# Reshaping a nanobody against a Devosia carrier domain-containing protein

Our target is a carrier domain-containing protein from Devosia, or possibly one domain of it.

Target sequence: MSLDERACVIVGEALNCPGAIAIGADMSSVAAWDSLGHMAIVAGIENELGRNLTAEQIASITSVRRVAELLGG

Starting nanobody, numbered sequentially along its chain: QVQLVESGGGSVQAGGSLRLSCAASGYTSGIIIIGWFRQAPGKEREGVAALLRSDGSTYYADSVKGRFTVSLDNAKNTVYLQMNSLKPEDTALYYCAALVSLGSGGSGGGAYLYWGQGTQVTVSA

Every structure and every change in binding here is computed, not measured.

## 1. Ile33→His/Ala97→Leu/Ala111→Ser/Tyr112→Val

We begin with Ile33→His/Ala97→Leu/Ala111→Ser/Tyr112→Val, and predicted affinity decreases. In the starting nanobody, CDR1's Ile33 rests against the target's helical Ser35 and Met39, while Ala97 grazes that methionine. Further along CDR3, Ala111 makes a backbone-to-backbone hydrogen bond with target Ala55, and Tyr112 covers target Thr54 and Ala55. Valine may cover too little, but the variant cannot be placed reliably. The starting design remains our best so far, the incumbent.

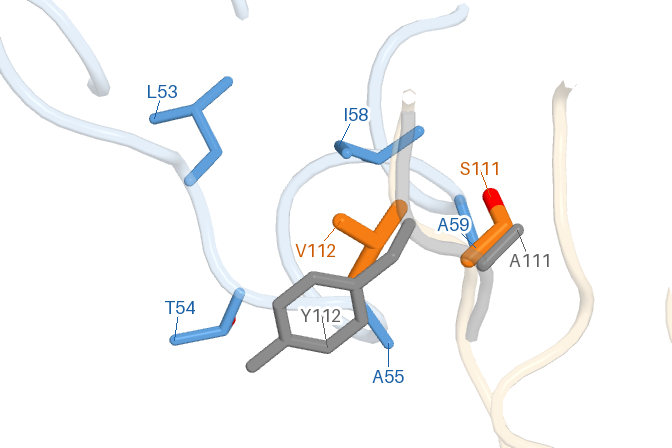
Ala111→Ser/Tyr112→Val is overlaid on the incumbent's pose near target Thr54 and Ala55, with old side chains gray, new ones orange and target residues blue. Each close-up shows one of several predicted models, with close polar atoms joined by dashes; only those that persist from model to model count as bonds in the text.

## 2. Gly108→Lys/Ala111→Met

Gly108→Lys/Ala111→Met, both in CDR3, is disfavored by the calculation. Gly108 skims target Glu56, so you might expect lysine to find a salt bridge, yet no dependable binding geometry emerges. Perhaps methionine crowds the backbone bond to target Ala55, or the loop misses glycine's flexibility.

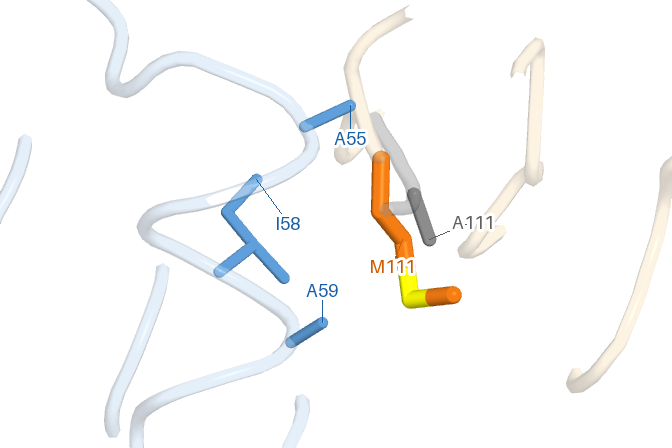
Ala111→Met is overlaid on the incumbent's pose beside target Ala55, Ile58 and Ala59.

## 3. Tyr112→Met/Leu113→Ala

With Tyr112→Met/Leu113→Ala, predicted affinity decreases sharply. CDR3's Leu113 sits on Val42 and Ala43, a nonpolar patch of target helix. Alanine probably cannot reach across it, and the neighboring tyrosine ring disappears too. Without a trustworthy model of the complex, that remains an inference.

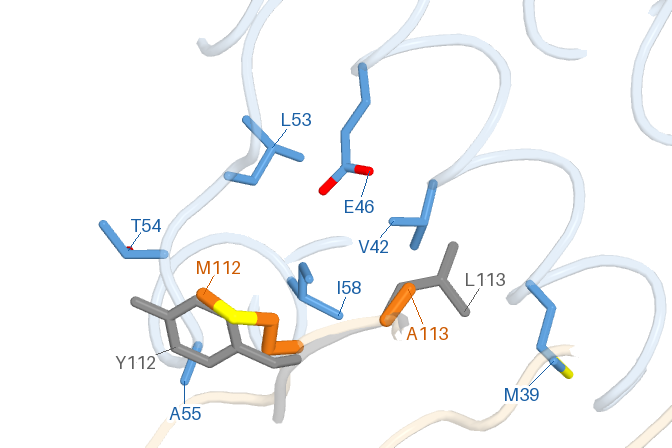
Tyr112→Met/Leu113→Ala is overlaid on the incumbent's pose near target Val42, Thr54 and Ala55.

## 4. Tyr59→Gly/Ala97→Pro/Gly110→Asp

The calculation disfavors Tyr59→Gly/Ala97→Pro/Gly110→Asp. CDR2's Tyr59 lies against target Asp34 and Ser35, and glycine removes that side chain entirely. Gly110 brushes target Ala55, Glu56 and Ala59, so aspartate could meet a like charge, while proline might strain the base of CDR3. The variant's placement is uncertain.

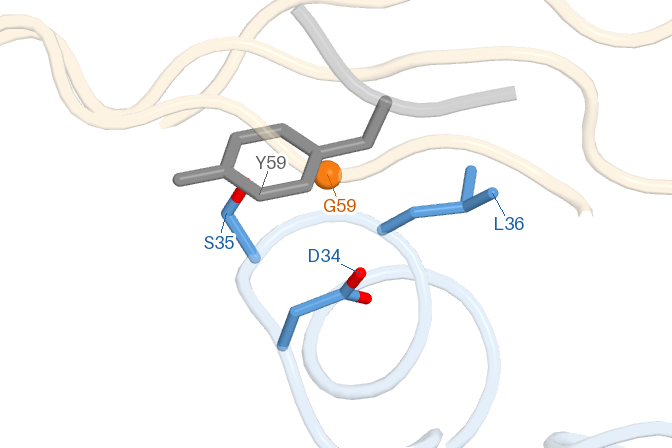
Tyr59→Gly appears with target Asp34, Ser35 and Leu36.

## 5. Tyr59→Ala/Leu99→Gln

Next comes Tyr59→Ala/Leu99→Gln, for which predicted affinity falls. We again lose the ring beside target Asp34 and Ser35. CDR3's Leu99, lightly touching target His38, Met39 and Ile58, also becomes polar in a largely nonpolar neighborhood. Either could matter, and we get no reliable structure to inspect.

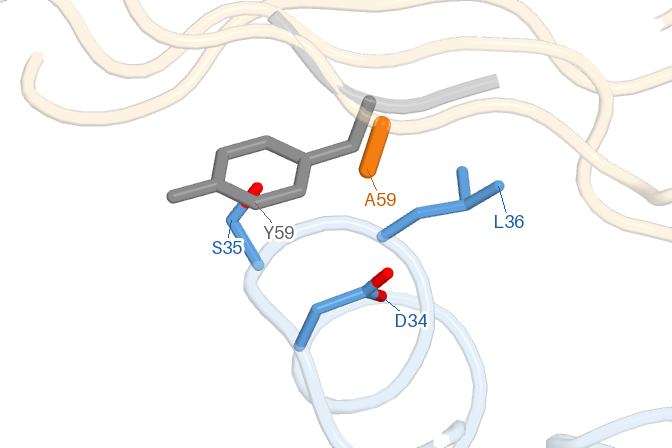
Tyr59→Ala is shown beside target Asp34, Ser35 and Leu36.

## 6. Ile33→Ser/Leu52→Tyr/Leu102→Val/Gly110→His

Ile33→Ser/Leu52→Tyr/Leu102→Val/Gly110→His lowers predicted affinity. Serine offers less surface than Ile33 to target Ser35 and Met39. The other sites make only glancing contact, Leu52 with target Ser35, and Leu102 and Gly110 around target Ala55. The new rings may crowd those edges, though the binding arrangement is unresolved.

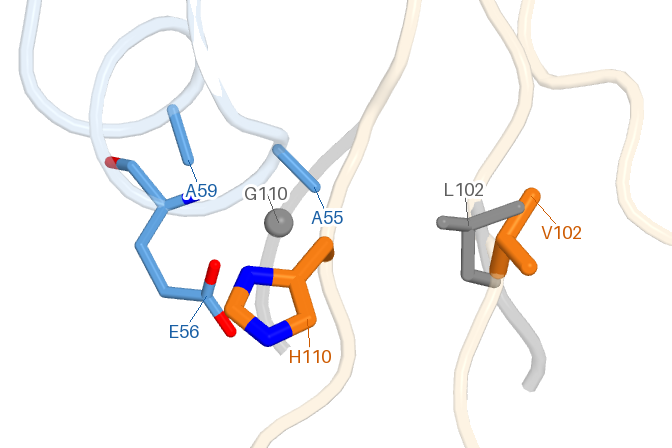
Leu102→Val/Gly110→His is overlaid on the incumbent's pose near target Ala55, Glu56 and Ala59.

## 7. Tyr59→Arg/Gly108→Arg/Leu113→Thr

Tyr59→Arg/Gly108→Arg/Leu113→Thr is strongly disfavored by the calculation. The arginines replace residues near target Asp34 and Glu56, which looks complementary, but no convincing complex results. Any attraction is plausibly outweighed by losing the tyrosine ring and offering smaller, polar threonine to target Val42 and Ala43.

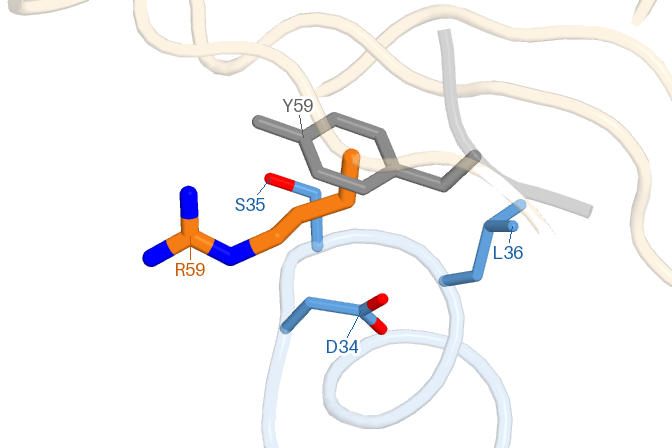
Tyr59→Arg is drawn with target Asp34, Ser35 and Leu36.

## 8. Ile33→Asp/Ile34→Asn/Gly109→Asn/Ala111→Ser

With Ile33→Asp/Ile34→Asn/Gly109→Asn/Ala111→Ser, predicted affinity increases. Asp33 keeps the packing against target Met39, though not Ser35, and Asn34 now grazes that methionine. Asn109 loses glycine's faint contacts, while Ser111 leans on target Ala55 in place of the backbone bond.

Notice that the unchanged Leu113 now reaches target Met39 too, suggesting that the nanobody settles differently. We cannot credit any single substitution, and all four enter the new incumbent.

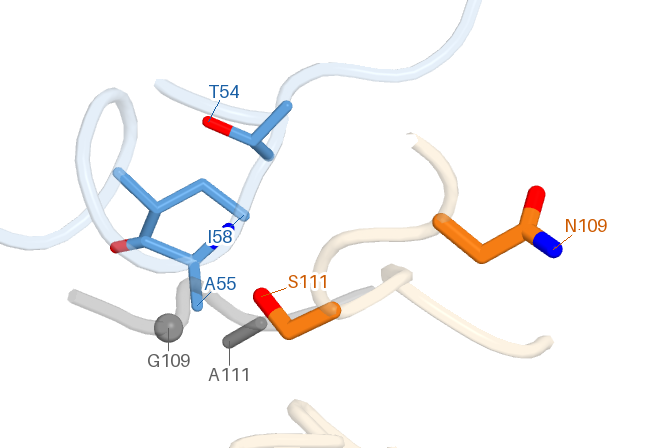
Gly109→Asn/Ala111→Ser appears near target Thr54, Ala55 and Ile58, with the old binder overlaid on the new pose.

## 9. Ser111→Trp/Tyr112→Gln

Predicted affinity drops steeply with Ser111→Trp/Tyr112→Gln. In the incumbent, Ser111 meets target Ala55, and Tyr112 now lies against the target's loop residue Asn52. Tryptophan may be too large for serine's space, while glutamine gives up an aromatic surface. The model cannot position this variant with confidence.

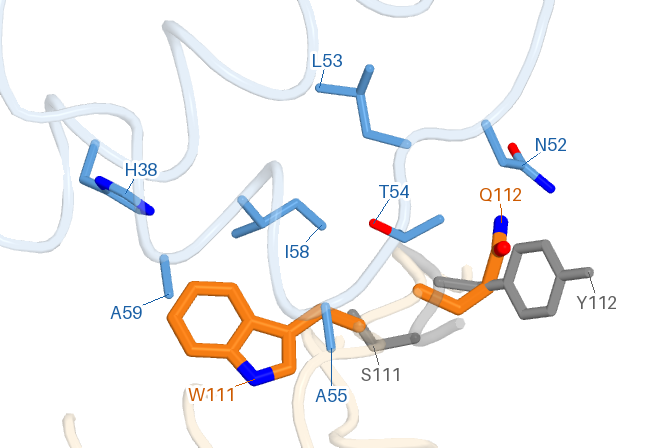
Ser111→Trp/Tyr112→Gln is overlaid on the incumbent's pose near target Asn52, Ala55 and Ile58.

## 10. Leu52→Lys/Ser107→Tyr/Tyr112→Arg

Leu52→Lys/Ser107→Tyr/Tyr112→Arg leaves predicted affinity about unchanged. Lys52 skims target Ser35 as leucine did. Tyr107 gains packing against target Glu56, whereas Arg112 trades tyrosine's packing for light contact with target Asn52, Ala55 and Ile58. Gain and loss may cancel, and we keep the incumbent.

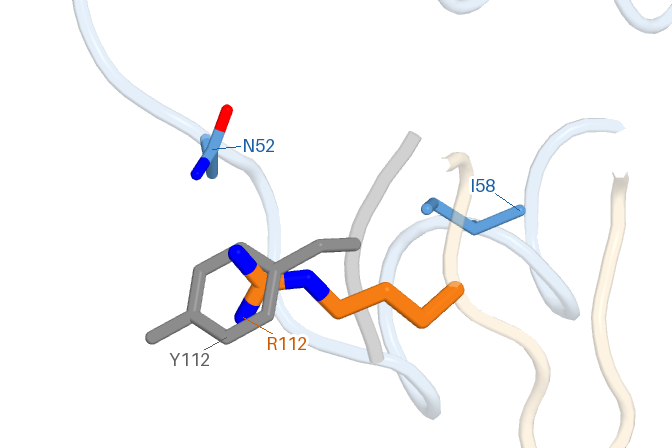
Tyr112→Arg is shown with target Asn52 and Ile58.

## 11. Gly110→Ser/Ser111→Tyr/Leu113→Ile

The calculation strongly disfavors Gly110→Ser/Ser111→Tyr/Leu113→Ile. Both small residues beside target Ala55 grow, and the leucine spanning target Met39, Val42 and Ala43 changes shape. Isoleucine is just as greasy but branches closer to the backbone. Poor fit is a reasonable guess, with no dependable structure to check it.

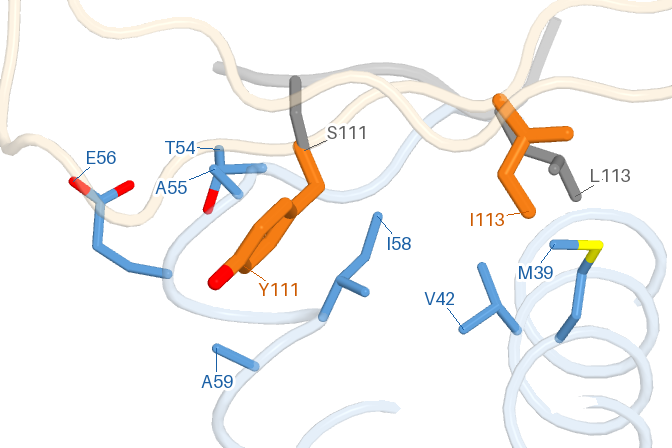
Ser111→Tyr/Leu113→Ile is overlaid on the incumbent's pose near target Met39, Val42 and Ala55.

## 12. Ile32→Glu/Leu52→Lys/Tyr112→Arg

For Ile32→Glu/Leu52→Lys/Tyr112→Arg, predicted affinity increases greatly, giving us a new incumbent. Arg112 rests on target Ala55, whereas tyrosine lay against Asn52, and the binder's Asp33 gains a hydrogen bond to target Ser35. Lys52 loses leucine's faint contact, and CDR1's position 32 has no steady partner before or after.

Variant 10 shared the lysine and arginine, so the difference lies in adding Glu32, retaining Ser107, or both. Glu32 might influence CDR1's shape, but the contacts don't establish that.

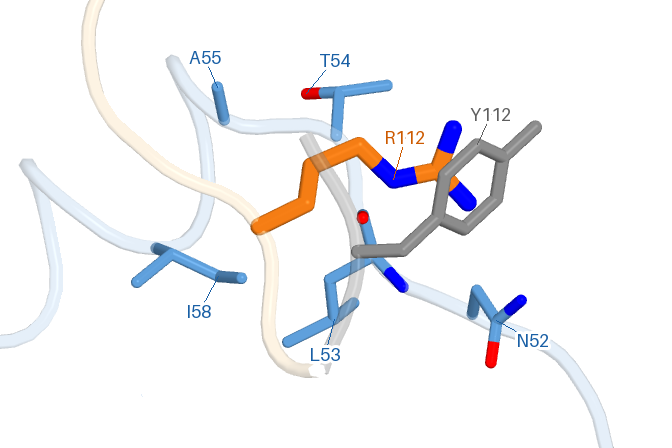
Tyr112→Arg appears among target Asn52, Thr54, Ala55 and Ile58.

## 13. Ala50→Asn/Leu102→Gln

Ala50→Asn/Leu102→Gln is favored by the calculation. In CDR2, Asn50 keeps alanine's contact with target Leu36 and extends to Ser35, where a longer, polar side chain may suit the mixed surface. In CDR3, Gln102 lies against target Ala55, as the incumbent's leucine does. Asp33 loses both its hydrogen bond to target Ser35 and its packing on Met39, so those seem dispensable here. Both substitutions carry forward.

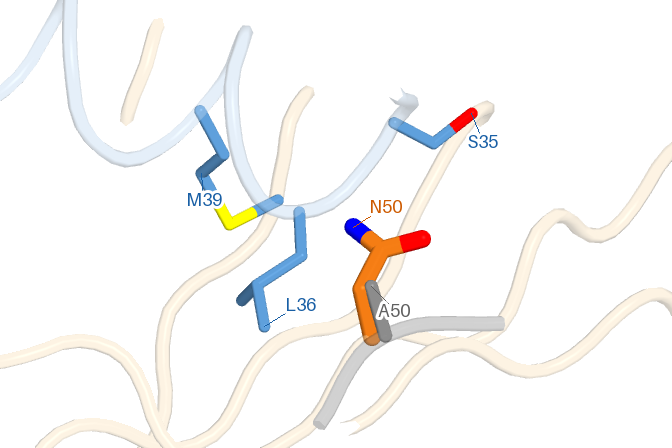
Ala50→Asn is drawn beside target Ser35, Leu36 and Met39.

## 14. Asp33→Glu/Leu99→Tyr

The calculation is essentially indifferent to Asp33→Glu/Leu99→Tyr. Either acid only brushes target Ser35 and Met39. Leu99 by now rests on target Met39; tyrosine keeps that contact, adds packing against His38 and Ile58, and hydrogen-bonds to the histidine. The binder's Lys52 also settles against target Ser35. These extra contacts bring no clear predicted gain, perhaps because burying a hydroxyl has a cost, and the incumbent stays.

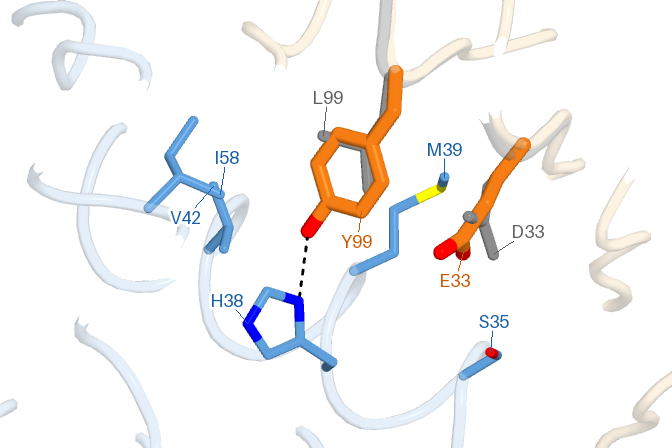
Asp33→Glu/Leu99→Tyr is shown with target Ser35, His38, Met39 and Ile58.

## 15. Asp33→Tyr/Ser111→Tyr/Leu113→Val

Asp33→Tyr/Ser111→Tyr/Leu113→Val brings a large decrease in predicted affinity. Rings replace two lightly engaged residues, Asp33 near target Ser35 and Met39, and Ser111 near target Ala55 and Ile58. Valine meanwhile shortens the side chain covering target Met39, Val42 and Ala43. We may be combining crowding with a gap, although the complex is too uncertain to tell.

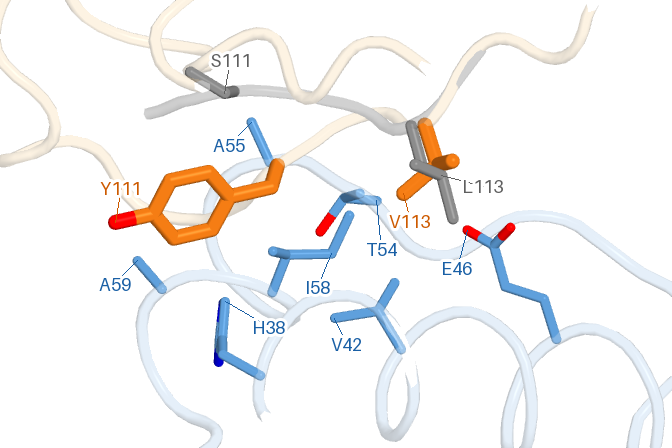
Ser111→Tyr/Leu113→Val is overlaid on the incumbent's pose near target Val42, Ala55 and Ile58.

## 16. Asn50→Ala/Ser111→Asp/Leu113→Ile

Asn50→Ala/Ser111→Asp/Leu113→Ile is heavily disfavored by the calculation. Ala50 retains target Leu36 but loses Ser35, Asp111 has no steady partner, and Ile113 holds target Met39 and Val42 but misses Ala43. Elsewhere, the binder's Leu99 loses its packing on target Met39, and framework Glu44 approaches the like-charged target Glu13. Thinner packing and repulsion probably both contribute.

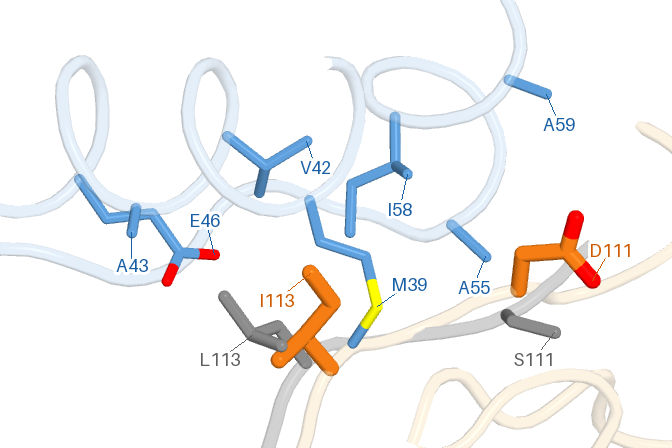
Ser111→Asp/Leu113→Ile appears with target Met39, Val42, Ala43 and Ala55.

## What the predictions favor

Our best design is variant 13, which also carries the substitutions of variants 8 and 12. Its interface is modelled with confidence, and its predicted affinity is far above the starting nanobody's.

Final sequence: QVQLVESGGGSVQAGGSLRLSCAASGYTSGIEDNGWFRQAPGKEREGVANLKRSDGSTYYADSVKGRFTVSLDNAKNTVYLQMNSLKPEDTALYYCAALVSQGSGGSGNGSRLYWGQGTQVTVSA

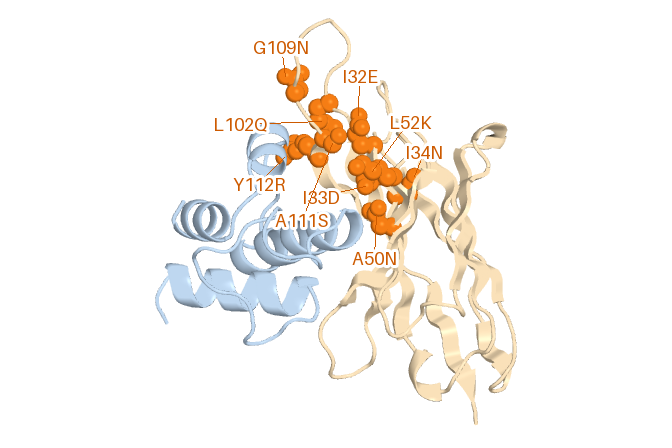
The final complex shows the target in pale blue and the binder in pale orange, with side chains changed from the start as orange spheres.

So what does this target want? The predictions favor hydrophobic cover for its helical patch: binder Leu113 on Met39, Val42 and Ala43, framework Phe37 on Met39 and Ala40, and framework Trp115 on Ala43. Binder position 99 joins them and appears to accept leucine or tyrosine. Every variant replacing Leu113 is strongly disfavored, although none changes it alone.

On one flank, the favored design sets aromatic Tyr59 against target Asp34 and Ser35, and polar Asn50 against target Ser35 and Leu36. On the other, long, polar Gln102 and Arg112 meet target Ala55. A polar, acidic CDR1 accompanies the gains, perhaps indirectly.

With the caution that substitutions always come in groups here, the predictions argue against removing the binder's Tyr59 ring, putting bulk or negative charge at position 111, and shortening or rebranching Leu113.